The target is the nitrogen fixation protein NifZ from Gammaproteobacteria.

Target sequence: MNLEDLQPGDVVFAASHIYNDGGIPKVPEDKLLAEPGTRGVIVETGHLEEAPDRKVYLVRFEDTELNLGPPTGCWPEELKTAN

Starting nanobody, numbered sequentially along the chain: QVQLVESGGGLVQAGGSLRLSCAASGLTSDYRAMAWFRRAPGKEREFVAAISGSGGSTYYADSVKGRFTISRDHAKNTVSLQMNSLRPEDTAVYYCAASRYGFRGPYFRAIIRFYWGQGTRVTVSA

Here is the predicted structure of the unmutated complex.
Amino acid sequence: MNLEDLQPGDVVFAASHIYNDGGIPKVPEDKLLAEPGTRGVIVETGHLEEAPDRKVYLVRFEDTELNLGPPTGCWPEELKTAN
Amino acid sequence: QVQLVESGGGLVQAGGSLRLSCAASGLTSDYRAMAWFRRAPGKEREFVAAISGSGGSTYYADSVKGRFTISRDHAKNTVSLQMNSLRPEDTAVYYCAASRYGFRGPYFRAIIRFYWGQGTRVTVSA
């Protein structure tokens, strides 16, 4: 499965360290949200209007207790599908 | 009013370097992703590079990885693209872009819209 096939509810994994850029309220800027291999669930998919082949993803990543964290906007380069 | 103004384009021989700069005014939030896109003659606009709102994360199209570096200066509200080892296929009009909304968290949208600059032309001769 490649990233373009992802749908809401699908499992995805972080491919890099993902930090809050200040856009998630009540979460400190630069707080680590996921590290490579962290499992998450697609909440929504999207794209750039004037470059529609450029996909973007809203993901909730699991914490160490398997609870889902806040919805987090992600670039394709930040995600990977199952090994 | 949001305004993005690119500079630094020009004619360069293959293997050469250029540094593009984008000055942004009228933006009210530091949470915006900023990016460079390009449009070659007869082609659609394509993604080149992006930088997170905080500046801590960068992303590149495969065709430019290792050759181009995006950076931003929050104090001057500018974003730059250092382009090294240029090739004729890099010839394009390069556009600076800033997301209209924050990217992480509650500003996510299924269709993400950007503010766009007018573009700066880069020509790489063989």

None of these binders was made or tested; all structures and binding effects are predictions.

## Mutant 1

Suppose the binder receives F103L+A110R+I111G+F114N. What happens to binding?

Result: It probably weakens greatly. In the binder's CDR3 loop, F103 rests against target V56, G73, C74 and W75, I111 against H47 and E49, and F114 against L48. Shrinking all three plausibly costs packing, though the mutant cannot be placed reliably.

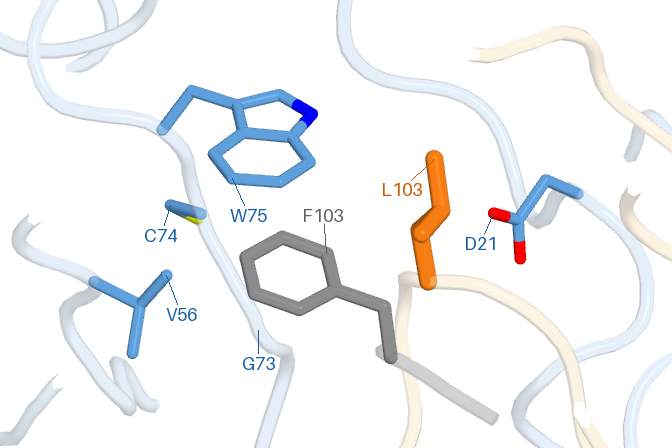
F103L near target V56 and W75, with the old side chain gray, the new orange and target residues blue. Each close-up shows one of several predicted models, with close polar atoms joined by dashes; some don't hold up in repeat predictions, and the text doesn't count them.

## Mutant 2

Is G53W+F103G+A110E+R113W a stronger or weaker binder than the parent sequence?

Result: Much weaker, by prediction. The replacements remove the F103 ring and the charge that pairs R113 with target E49. Either could matter, but no dependable structure emerges.

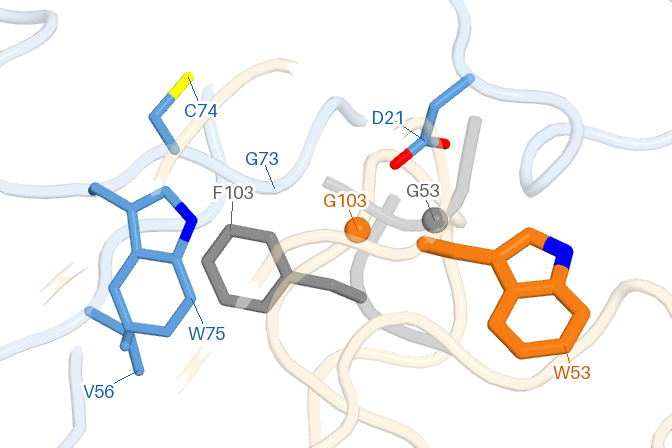
F103G and G53W, with target D21, V56 and W75.

## Mutant 3

True or false: G53A+Y59F strengthens binding.

Result: False; predicted binding is essentially unchanged, so the parent sequence stays. F59 loses tyrosine's hydrogen bond to target E78 but still lies against W75 and E78, suggesting the hydroxyl is dispensable. Binder A53 makes no lasting contact.

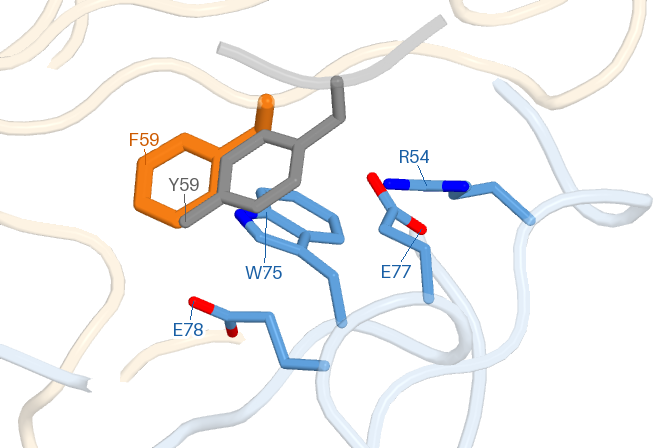
Y59F beside target W75 and E78.

## Mutant 4

Could F103G+A110E+I111S+I112F weaken the interaction?

Result: Yes, it likely does. The F103 ring disappears again, and a bulkier residue replaces I112, which fits against target L48 and V56. Lost packing and crowding are possible causes, although the binding geometry is uncertain.

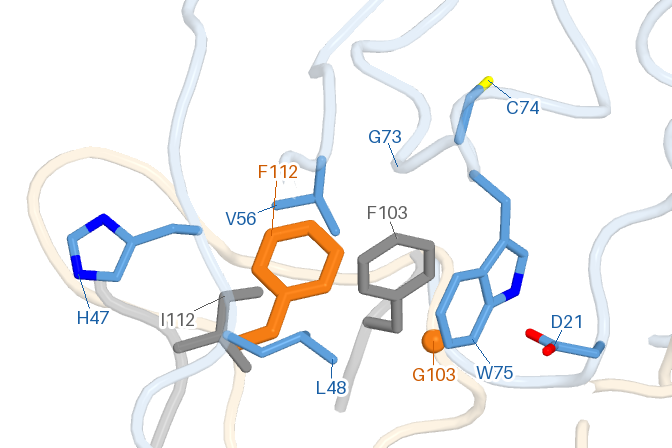
I112F and F103G, with target L48, V56 and W75.

## Mutant 5

What is the expected outcome of R104K+R113M relative to the parent sequence?

Result: Binding is likely severely impaired. Binder R104 hydrogen-bonds to the target backbone at Y19 and G73 and forms a salt bridge with E78. Lysine probably cannot reproduce that network, and M113 cannot pair with the charge of target E49. The mutant's placement is unresolved.

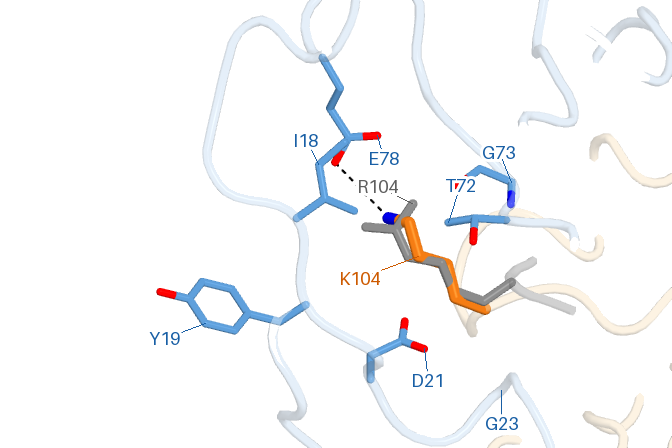
R104K among target Y19, G73 and E78.

## Mutant 6

What is the call on Y59W+R113Y: keep, cut or indifferent?

Result: Cut; predicted binding worsens sharply. Tryptophan may be too large for the spot beside target W75 and E78, while Y113 gives up the salt bridge to target E49. No reliable structure distinguishes these explanations.

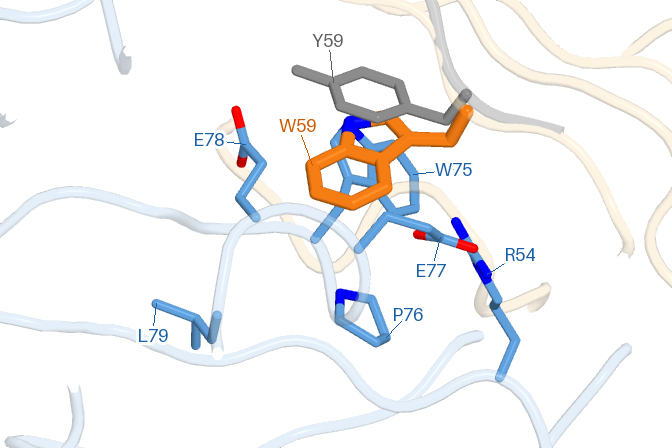
Y59W overlaid on the parent's pose, near target W75 and E78.

## Mutant 7

Suppose S52M+G53K is introduced. How does binding respond?

Result: It likely improves, and this becomes the parent sequence. In CDR2, S52 only grazes target D21, whereas the longer M52 settles against it, a plausible benefit. K53 finds no stable partner. Elsewhere, binder R32 gains a salt bridge to target E29, and A110 loses its backbone hydrogen bond to target H47.

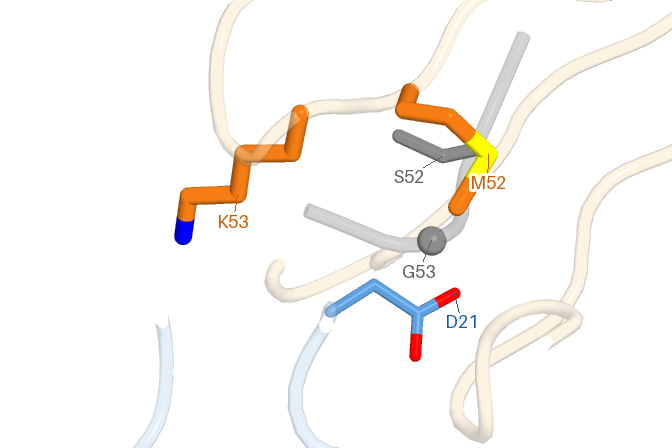
S52M and G53K near target D21.

## Mutant 8

Does K53G+P106R bind more strongly or weakly than the parent sequence?

Result: More strongly, as modelled, and both replacements carry forward. P106 only brushes target G23 and P25; R106 contacts both and forms a backbone hydrogen bond with G23. Unlike proline, arginine has a backbone NH, which may help. Restoring binder G53 sacrifices no steady contact.

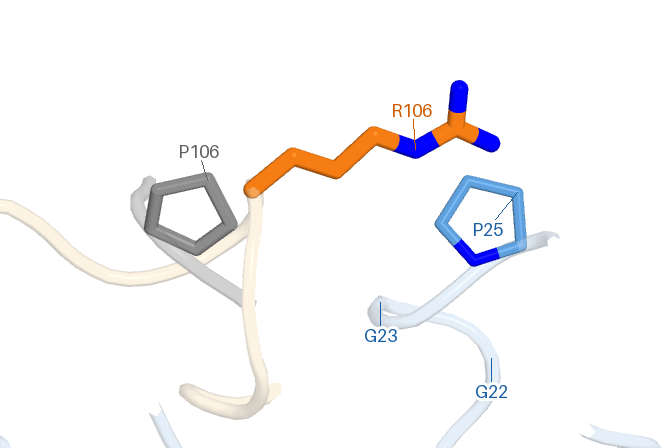
P106R beside target G22, G23 and P25.

## Mutant 9

True or false: R104T+R109N strengthens binding.

Result: False; computed binding is far weaker. Threonine is short and uncharged, so it probably forfeits R104's reach to the target backbone and E78. Binder R109 has little contact to lose, but the pair is not separated and yields no trustworthy pose.

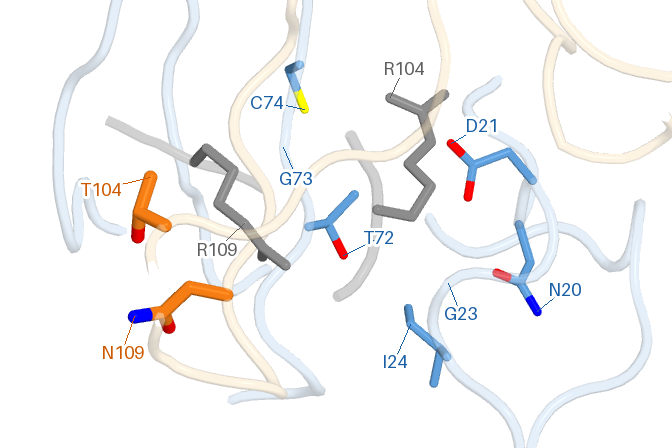
R104T and R109N overlaid on the parent's pose, with target D21, T72 and G73.

## Mutant 10

Could G105T+R106P+I111L+R113S weaken the interaction?

Result: Unlikely; predicted binding strengthens greatly, making this the parent sequence. Where I111 meets the target's charged E49, L111 nestles against V56 and G73, seemingly a better home for a hydrophobic side chain. The restored P106 now contacts target I24 and P71.

This repacking may outweigh losing G105's backbone hydrogen bond to target P71 and R113's salt bridge to E49, though no replacement can take sole credit.

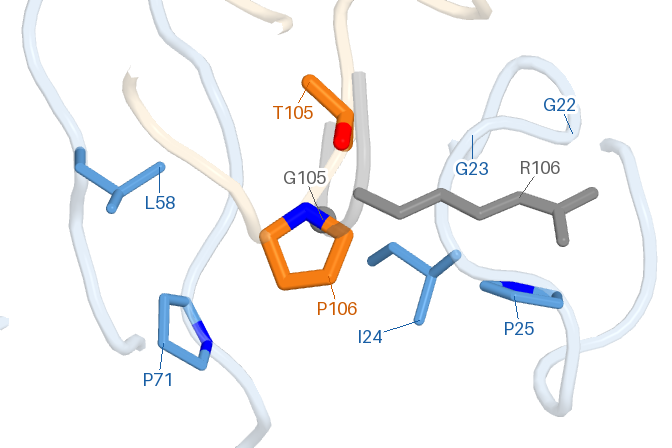
R106P and G105T near target G23, I24 and P71.

## Mutant 11

How is F108G+L111S expected to compare with the parent sequence?

Result: It likely binds far worse. F108 lies along the target strand at E44, T45 and G46, and L111 covers V56 and G73. The small replacements make almost no contact, so lost packing is the probable cause.

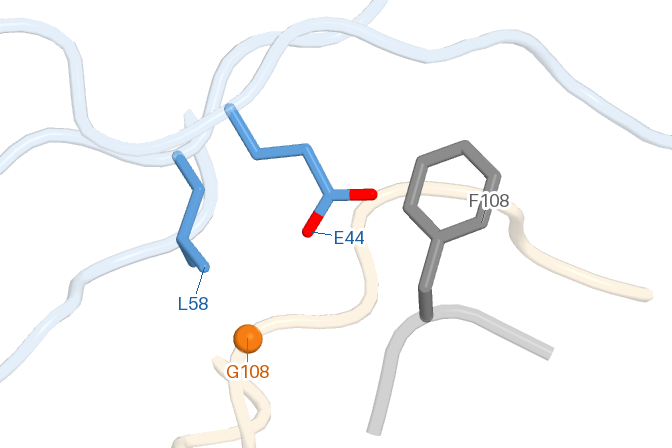
F108G near target E44 and L58, with the parent overlaid on the new pose.

## Mutant 12

Keep, cut or indifferent: R104F+T105H?

Result: Cut; modelled binding drops steeply. Phenylalanine offers neither R104's side-chain hydrogen bonds nor its charge for target E78, a likely cost. Histidine adds bulk where T105 only skims the target. The mutant has no convincing bound arrangement.

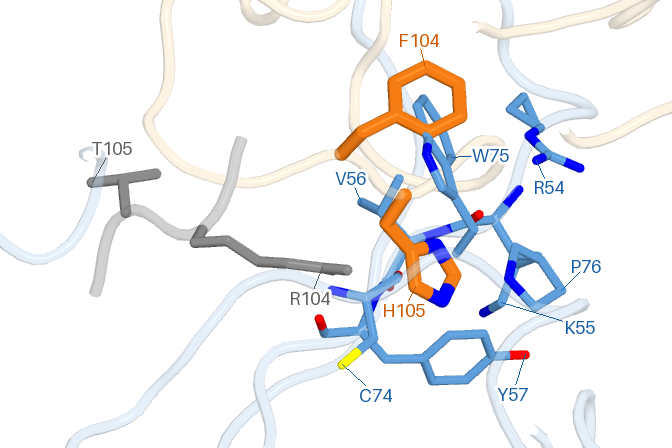
R104F and T105H overlaid on the parent's pose, with target V56, C74 and W75.

## Mutant 13

Suppose the binder carries T105G+I112F. What happens to binding?

Result: It probably weakens greatly. I112 contacts target H47 and E49, pairing backbones with E49, whereas F112 engages E50 instead. The ring may push this stretch out of alignment. Binder position 105 makes only glancing contact either way.

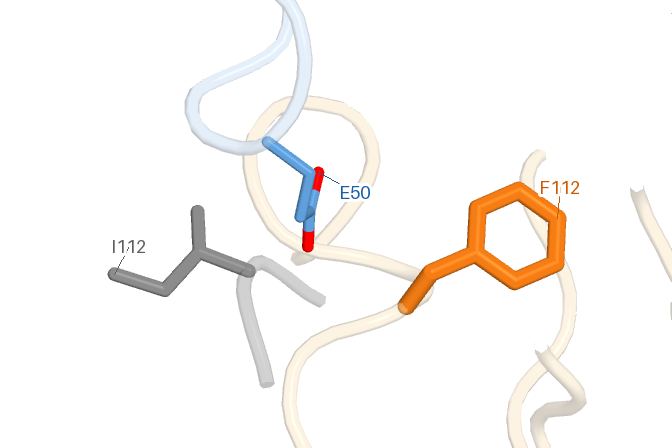
I112F near target E50, with the parent overlaid on the new pose.

## Mutant 14

Is T105S+F108Y stronger or weaker than the parent sequence?

Result: Neither; it is predicted to be on par and is not adopted. Y108 keeps contact with target E44 and G46 and adds a hydrogen bond to the H47 backbone, while S105 meets G23. Binder L111 and I112 lose some packing, perhaps offsetting those gains.

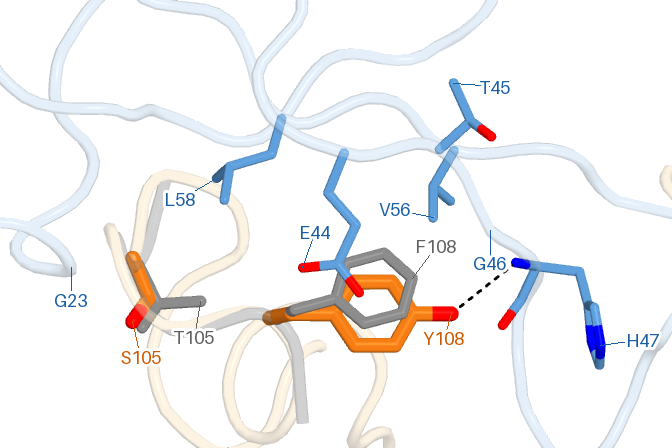
F108Y and T105S, with target G23, E44, G46 and H47.

## Mutant 15

True or false: G102R+F103D+L111N+S113L strengthens binding.

Result: False; expected binding falls sharply. F103 and L111, which both cover target V56 and G73, become polar, and the binder sits differently. R102 forms a salt bridge with target E44, N111 meets D21 and L113 meets G73, but D103 has no steady partner. The new contacts apparently cannot replace the hydrophobic ones.

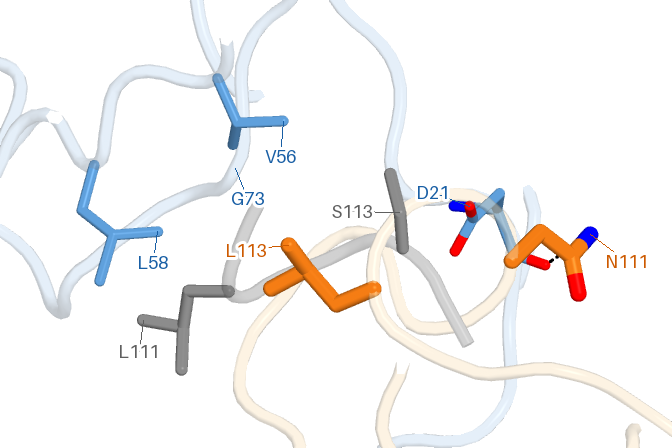
L111N and S113L near target D21, V56 and G73, with the parent overlaid on the new pose.

## Mutant 16

Could Y31F+G53A weaken the interaction?

Result: Yes, likely by a lot. Y31 grazes target D21 and E29, G53 grazes D21, and neither replacement holds a contact. Binder framework residues F37 and F47 also lose packing, but the local changes do not explain so large a drop.

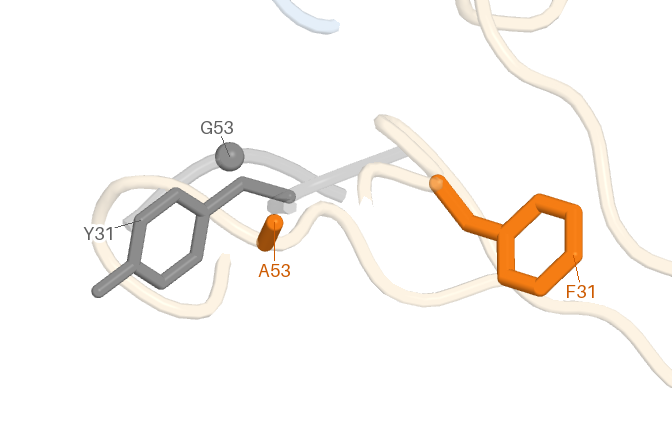
Y31F and G53A, with the parent overlaid on the new pose and no target residue close enough to draw.

## Mutant 17

What should we expect from Y59L+F103Y+P106F+L111V?

Result: Binding is likely much impaired. L59 loses the hydrogen bond to target E78, and Y103 makes one instead. As the binder shifts, F106 takes over target V56 and G73 from positions 103 and 111, while V111 moves to E49. Binder R104 also loses packing, suggesting a poorer overall fit.

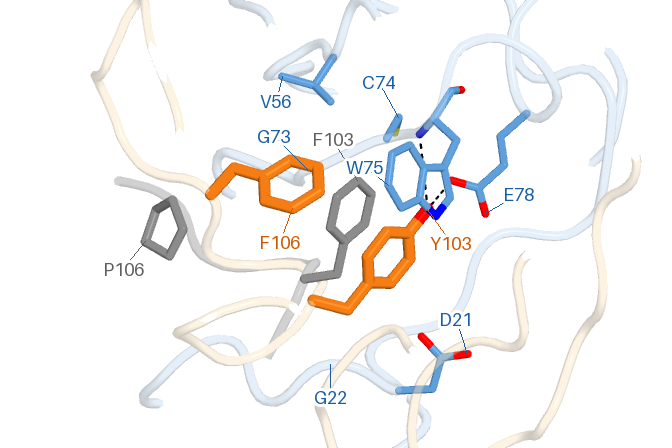
F103Y and P106F, with target V56, G73, W75 and E78.

## What NifZ wants from a binder

The best design is mutant 10, predicted to bind far better than the start and differing from it by S52M+G105T+I111L+R113S.

Final sequence: QVQLVESGGGLVQAGGSLRLSCAASGLTSDYRAMAWFRRAPGKEREFVAAIMGSGGSTYYADSVKGRFTISRDHAKNTVSLQMNSLRPEDTAVYYCAASRYGFRTPYFRALISFYWGQGTRVTVSA

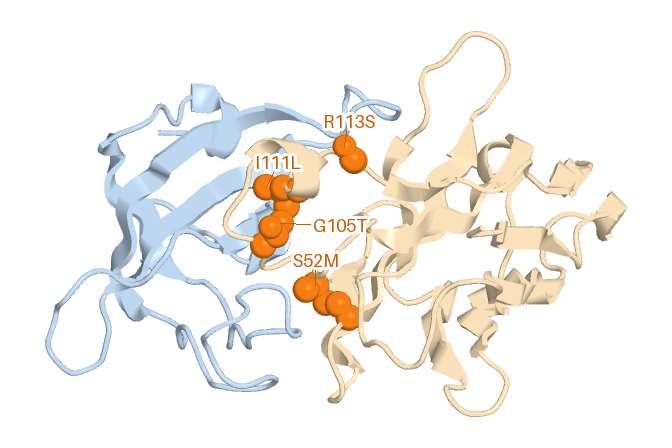
The final complex, with the target pale blue, the binder pale orange and side chains that differ from the start as orange spheres.

The predictions favor an interface carried by CDR3, although grouped replacements make each position's role an inference. They favor phenylalanine at 103 and leucine at 111 over target V56 and G73, and arginine at 104 to reach the target backbone and E78. Binder position 108 suits phenylalanine or tyrosine along the target's E44 to G46 strand, and 112 suits isoleucine, pairing backbones with target E49. In CDR2, they favor methionine at 52 and tyrosine or phenylalanine at 59, both against target W75.

The salt bridge from binder R113 appears expendable. Designs fare worse in prediction when they shrink the hydrophobic anchors or make them polar, replace R104, or add bulk at 59 or 112. Even conservative replacements at the rim, such as Y31F+G53A, can be costly.